# Fitting a minibinder to a Desemzia incerta response regulator

A histidine stands out from one helix of this response regulator from Desemzia incerta, offering both a flat ring to lean on and nitrogens for hydrogen bonding. Around it lie hydrophobic side chains, small polar ones and a few charges.

Target sequence: MNHKQRVKISIIDEDPIFLSALYHTLDSIDSEIYPIELKTFSDGLLFINDEWSLSNQPQIIILNDFLPKKSGLELIQLLRKRPENKNDNIIMMTQGISEDDIIFAYKSGIDFHLRKPFSLRVFKARMESMIGRIGKYE

Starting minibinder: SRREEFIERVLELARPEIKKLLREGGVDPESVEEIASELIEEIRERLERFIEMVDDPDSDEVLRRFVLAALDYVRQVLEKIRSQ

The predicted pose of the binder on its target:
């Protein structure tokens, strides 16, 4: 019961510089305290079709509301129907959406939303807290 | 503005590393400055599109993350050129 599991984290966003900034933020987390594995994707179909998504490890999926090919909302709905991903922790990054749209995203299956702009330092701390809770289970 | 100053700090720190990557990538030495300047302007344009989405522009930690992101972008550009 006390063995920490590695938490898989996927970041999905089409902007290569912002995606890399988020990647480096999470990569700076102390892996001895918060053991994680990171991978980035430029769109949601790349994630779904990657062998990476087929793990029984606990997962966190961070995705942008605007994505090429399938929107963030479409991706969430697809993920919640897949046995491999139906229990994953889904965080949607948003900019300028209405309260009604946020409510609809939660009804569609997100666990948290991150309204842009957000502090990368606060983001790291929030992720460390979530990783610590998720990683406690075997 | 503070965000504009942040962008300039990212680019200032990235420029010498970008030039190093270009030299290591086989770019003609007399073309390095021109190509580095072109990449700097492209990175500036991308940073300007989303910098308002970052609310901690004075943090050295945040600065470092964007410098690393800029260098990653340059590596991706160089990889595309080599693969032609």
């Amino acid at each position: 019961m006390n063995h920490k599991q590695r938490v898989k984290i996927s970041i999905i966003d089409e902007d290569p510089i912002f995606l890399s900034a988020l990647y480096h933020t999470l990569d700076s987390i102390d892996s001895e305290i918060y053991p994680i594995e990171l991978k980035t994707f430029s769109d949601g179909l790349l994630f779904i079709n990657d062998e990476w998504s087929l793990s029984n490890q606990p997962q966190i999926i961070i995705l942008n509301d605007f994505l090429p090919k399938k929107s963030g909302l479409e991706l969430i709905q697809l993920l919640r129907k897949r046995p491999e991903n139906k229990n994953d922790n889904i965080i949607m990054m948003t900019q300028g959406i209405s309260e009604d749209d946020i409510i609809f995203a939660y009804k569609s299956g997100i666990d948290f939303h991150l309204r842009k702009p957000f502090s990368l330092r606060v983001f790291k701390a929030r992720m460390e807290s979530m990783i610590g809770r998720i990683g406690k289970y075997e | 503005s503070r965000r504009e100053e942040f962008i300039e700090r990212v680019l200032e720190l990235a420029r010498p590393e970008i030039k190093k990557l270009l030299r290591e990538g086989g770019v003609d030495p007399e073309s390095v400055e021109e190509i580095a300047s072109e990449l700097i302007e492209e990175i500036r344009e991308r940073l300007e599109r989303f910098i308002e989405m970052v609310d901690d522009p004075d943090s050295d930690e945040v600065l470092r993350r964007f410098v690393l992101a800029a260098l990653d972008y340059v590596r991706q550009v160089l990889e595309k050129i080599r693969s032609q």

All structures and outcomes here are computed predictions, and real binding may differ. The binder uses its second and third helices and the loop between them. Below, positions 43 to 73 belong to the binder and all others to the target. Each mutant is compared with the reference, the best design so far, initially the starting sequence.

## The aromatic and polar contacts

Once F50D/Y73Q is introduced, the binder is predicted to become far weaker. Binder F50 rests against target D15, I17 and F18, while Y73 covers P16 and I17. The mutant has no reliable pose, but removing both rings from a hydrophobic patch and placing an acid near D15 plausibly costs binding.

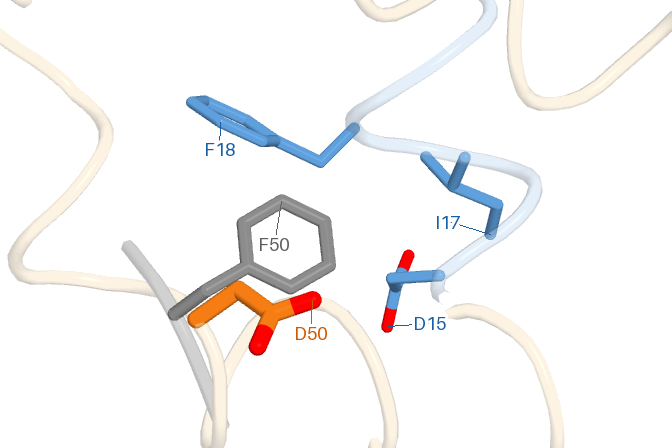
F50D, laid onto the earlier design's pose beside target D15, I17 and F18, with the old side chain gray, the new one orange and target residues blue. The close-ups each come from a single predicted structure, whose polar contacts are dashed; the text counts only contacts that most of the models share.

With D56E/A69S, predicted binding gets worse. Binder D56 forms a salt bridge with target R121, and A69 nestles against I17, S20 and A21. The mutant cannot be placed confidently, so either the longer acid or the added hydroxyl could be responsible.

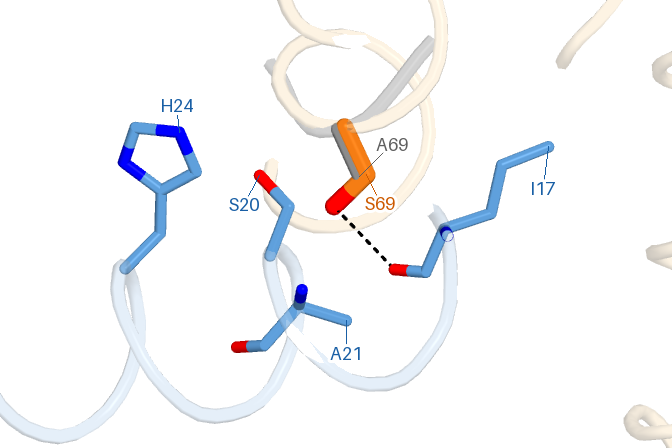
A69S beside target I17, S20, A21 and H24.

Carrying D55I/D72H, the binder is expected to fall far short of the reference. Binder D55 hydrogen-bonds to the backbone of target S119, and D72 to S20 and H24. Isoleucine has no polar side-chain atoms and histidine changes the geometry, though without a dependable pose these remain possible explanations.

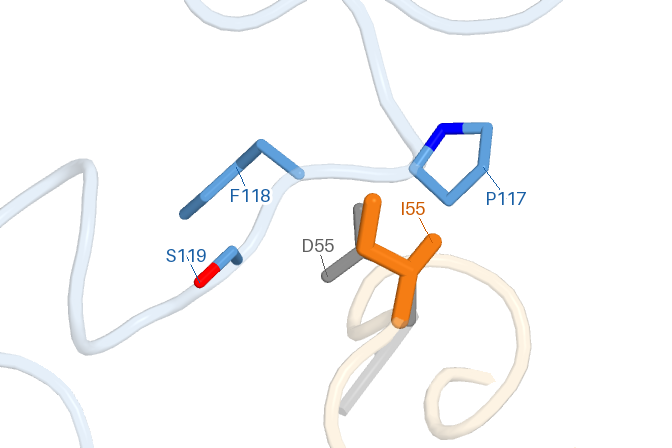
D55I beside target P117, F118 and S119.

D72S/Y73L renders the modelled binder much less sticky. Again no trustworthy pose emerges. Serine may be too short to bridge target S20 and H24, and leucine may cover P16 and I17 less well than tyrosine.

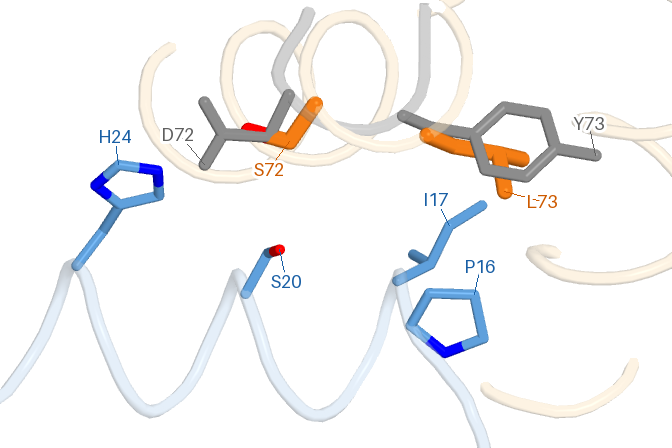
Y73L and D72S beside target P16, I17, S20 and H24.

## The target loop and neighboring helices

For E48Q/M53L, the computed verdict is neutral. Binder position 48 makes no lasting contact in either form. L53 loses methionine's contact with target P117 but keeps Q95, K116 and the backbone hydrogen bond to F118, which needs no particular side chain.

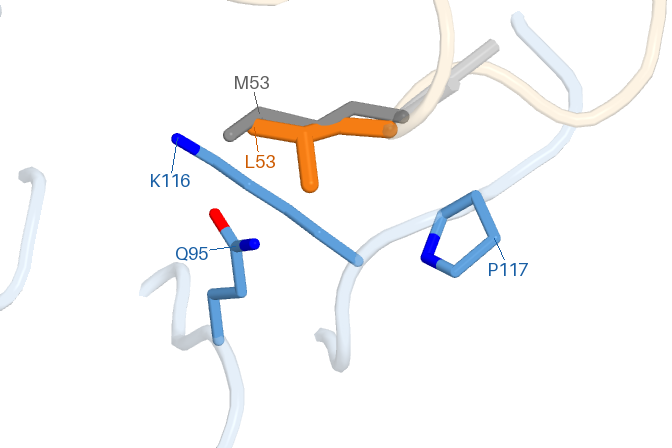
M53L beside target Q95, K116 and P117.

Introduced into the binder, E52N/R65I gives a greatly improved predicted affinity. Position 52 only grazes target P117, before and after. R65 hydrogen-bonds to S28 and the H24 backbone, but brings its positive charge near target K124. I65 instead settles against A21 and T25, and binder V62 gains contact with R121. Trading repulsion for nonpolar packing is the likely explanation, although the substitutions are not separated. This mutant becomes the reference.

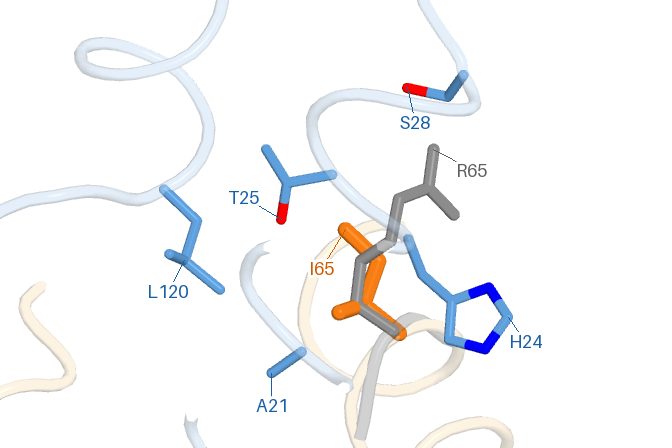
R65I beside target A21, H24, T25, S28 and L120.

Once I43F/D55Y is added, the binder is predicted to weaken. F43 touches target I17 as isoleucine does, and Y55 keeps F118 and S119 while adding a backbone hydrogen bond to F118. However, binder R46 loses P16, and A69 loses I17 and S20, suggesting that the extra bulk shifts the fit.

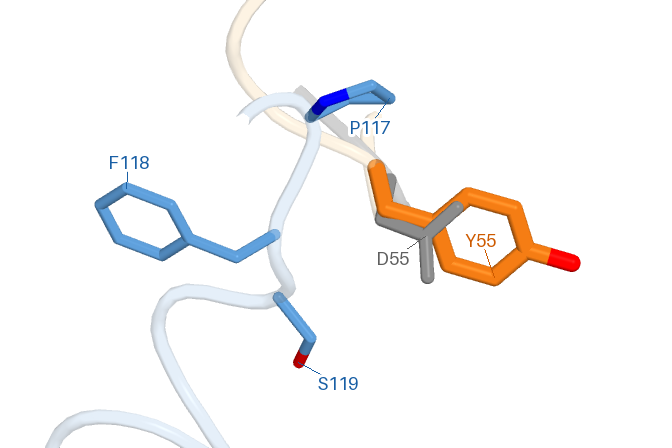
D55Y beside target P117, F118 and S119.

With M53L/D56N, predicted binding stays about where it is. L53 exchanges the K116 contact and F118 backbone bond for packing against target F18, P117 and F118. N56 gives up the salt bridge to R121, which appears dispensable in this combination.

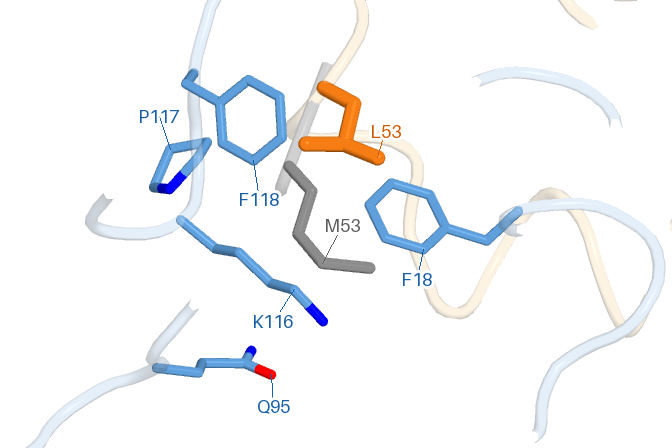
M53L beside target F18, Q95, K116, P117 and F118.

With A69S/D72A included, the binder is expected to underperform the reference badly. S69 adds hydrogen bonds to target S20 and the A21 backbone, but A72 loses aspartate's bonds to S20 and H24. Binder R46 and V62 also lose contacts. The new bonds apparently cannot make up for these losses.

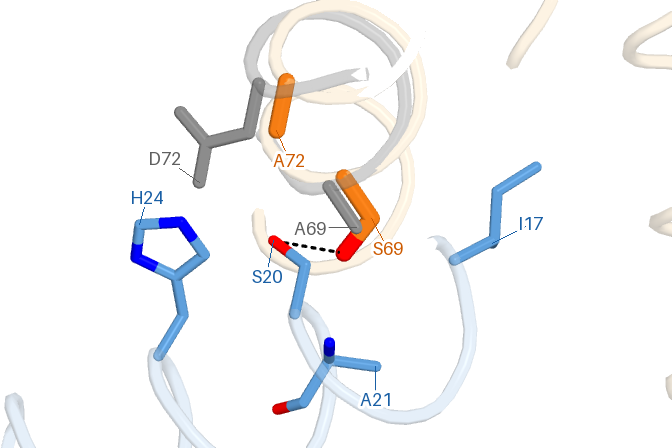
A69S and D72A beside target I17, S20, A21 and H24.

F50L/L68F leaves the modelled binder about as sticky as before. L50 still meets target D15, I17 and F18, and F68 still leans on H24. Both positions seem to accept either an aliphatic or an aromatic side chain.

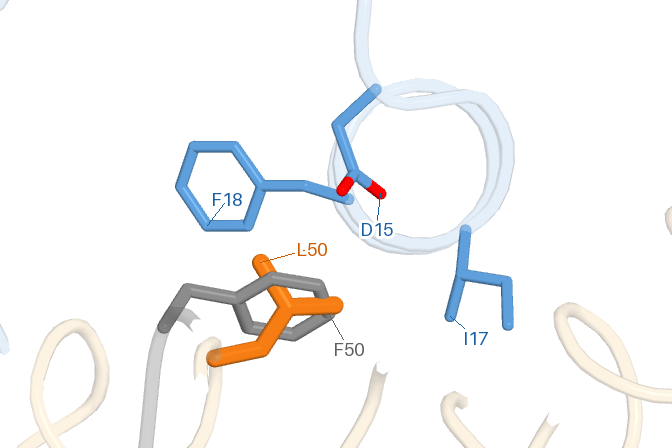
F50L beside target D15, I17 and F18.

## The charged edges and the hydrophobic patch

For D56P/E61D, the computed verdict is unfavorable. In the reference, binder D56 pairs with target R121, and E61 with both R121 and K124. Neither replacement holds a contact. Since losing the D56 bridge is tolerated earlier, the shorter reach of D61 is a reasonable suspect, though proline may also distort the loop.

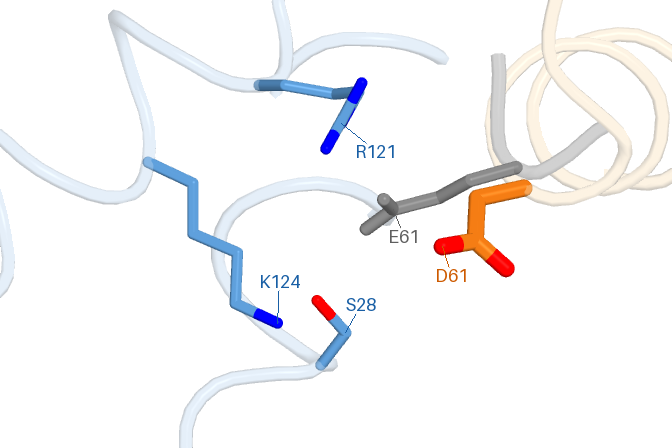
E61D beside target S28, R121 and K124.

F50N/M53W roughly conserves the predicted affinity. N50 lets go of target I17, retains F18 and hydrogen-bonds to D15, which a neutral amide can do without the repulsion an acid would face. W53 lies against F18 and K116 but lacks the backbone bond to F118. Gains and losses may cancel.

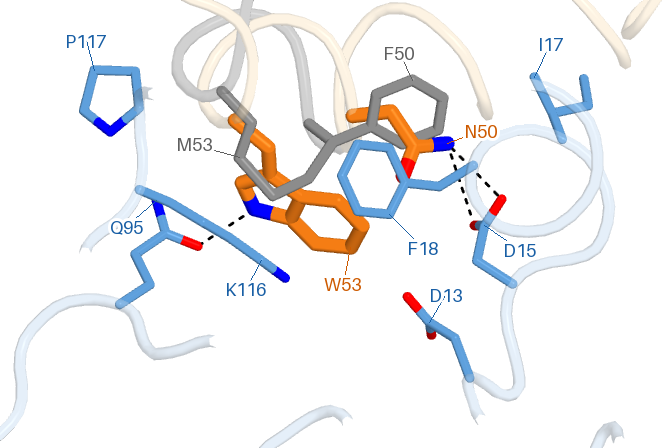
M53W and F50N beside target D13, D15, I17, F18, Q95, K116 and P117.

Once E61K/L68S is introduced, the binder is predicted to become weaker. K61 replaces salt bridges to target R121 and K124 with a positive charge near K124. S68 still touches H24, with less surface to offer. Charge reversal is the more evident liability, but both could contribute.

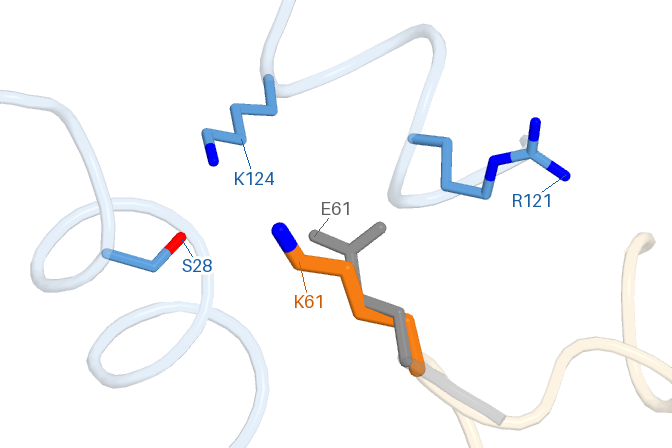
E61K beside target S28, R121 and K124.

With R46G/F50N, predicted binding gets better. G46 gives up arginine's packing on target P16 and I17, while N50 again bonds to D15 and touches F18. The interface rearranges: binder N52 gains P117, F66 gains I17, and M53 packs against F118 instead of bonding to its backbone, while I43 and V62 lose I17 and L120, respectively. Smaller side chains may let the helices settle differently, but neither substitution earns sole credit. This mutant is the new reference.

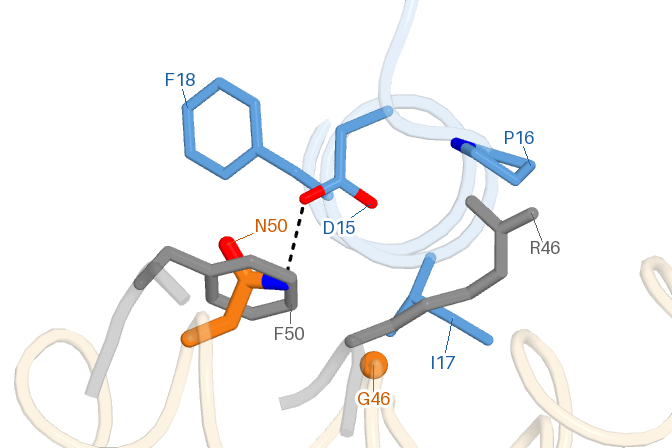
F50N and R46G beside target D15, P16, I17 and F18.

## The helix carrying H24

With L68N/A69T included, the binder is expected to trail the reference by a wide margin. N68 keeps contact with target H24. T69 retains alanine's contact with S20 and adds I17 and a bond to the A21 backbone, but binder F66 loses I17. The branched threonine may crowd a close approach, though the contacts alone hardly explain so large a drop.

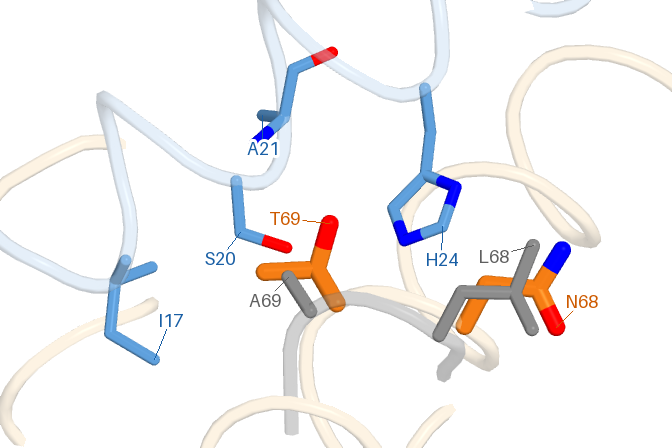
A69T and L68N beside target I17, S20, A21 and H24.

A69H/D72L makes the modelled binder far less sticky, and its placement becomes uncertain. Histidine probably needs more room than alanine occupies beside target S20, and leucine cannot reproduce aspartate's hydrogen bonds to S20 and H24.

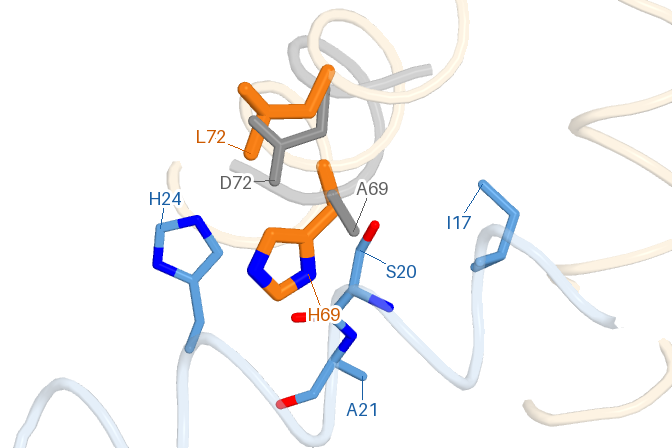
A69H and D72L beside target I17, S20, A21 and H24.

For R49D/I65F, the computed verdict is unfavorable. Binder R49 forms a salt bridge with target D15, whereas D49 has no stable partner. F65 keeps H24 and T25 but trades A21 for S28. Binder N52 and M53 lose P117, despite new contacts nearby from V54 and D55. Either the missing charge pair or the larger ring could account for the decline.

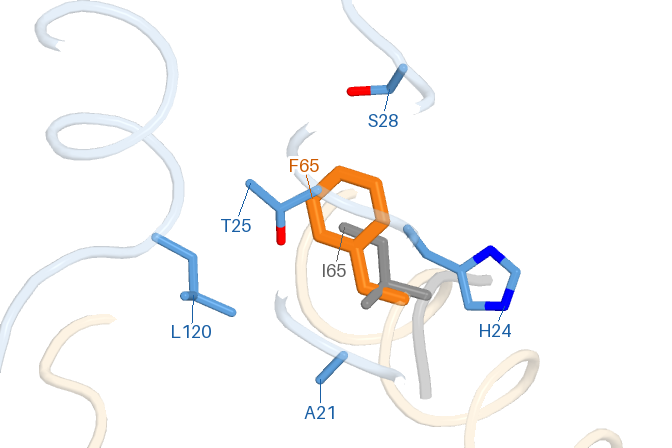
I65F beside target A21, H24, T25, S28 and L120.

## What the target asks of a binder

The best design carries R46G/F50N/E52N/R65I. It has a confidently modelled interface and is predicted to bind far better than the starting sequence.

Final minibinder: SRREEFIERVLELARPEIKKLLREGGVDPESVEEIASELIEEIREGLERNINMVDDPDSDEVLRIFVLAALDYVRQVLEKIRSQ

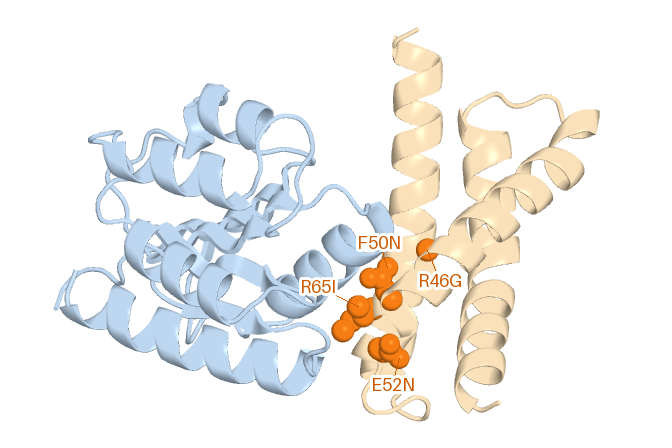
The final complex, with the target pale blue, the binder pale orange and side chains that differ from the start shown as orange spheres.

The predictions favor a hydrophobic center: binder I65 against target A21, H24 and T25, F66 against I17, A21 and L120, and Y73 over P16 and I17. Beside these, they favor a small alanine at 69 and an aspartate at 72 bonding to S20 and H24. Every mutant altering 69, 72 or 73 fares worse, although each carries a second substitution.

At the edges, the predictions favor complementary polar groups: binder R49 and N50 facing target D15, with N50 accompanied by G46, and D55 and E61 facing R121 and K124. Position 53 accepts several hydrophobic side chains near F18 and the target loop, and 68 accepts leucine or phenylalanine against H24. The changes to avoid, by these predictions, are positive charge near K124, acids near D15, a shortened acid at 61, extra bulk at 69 and loss of the aspartate at 72.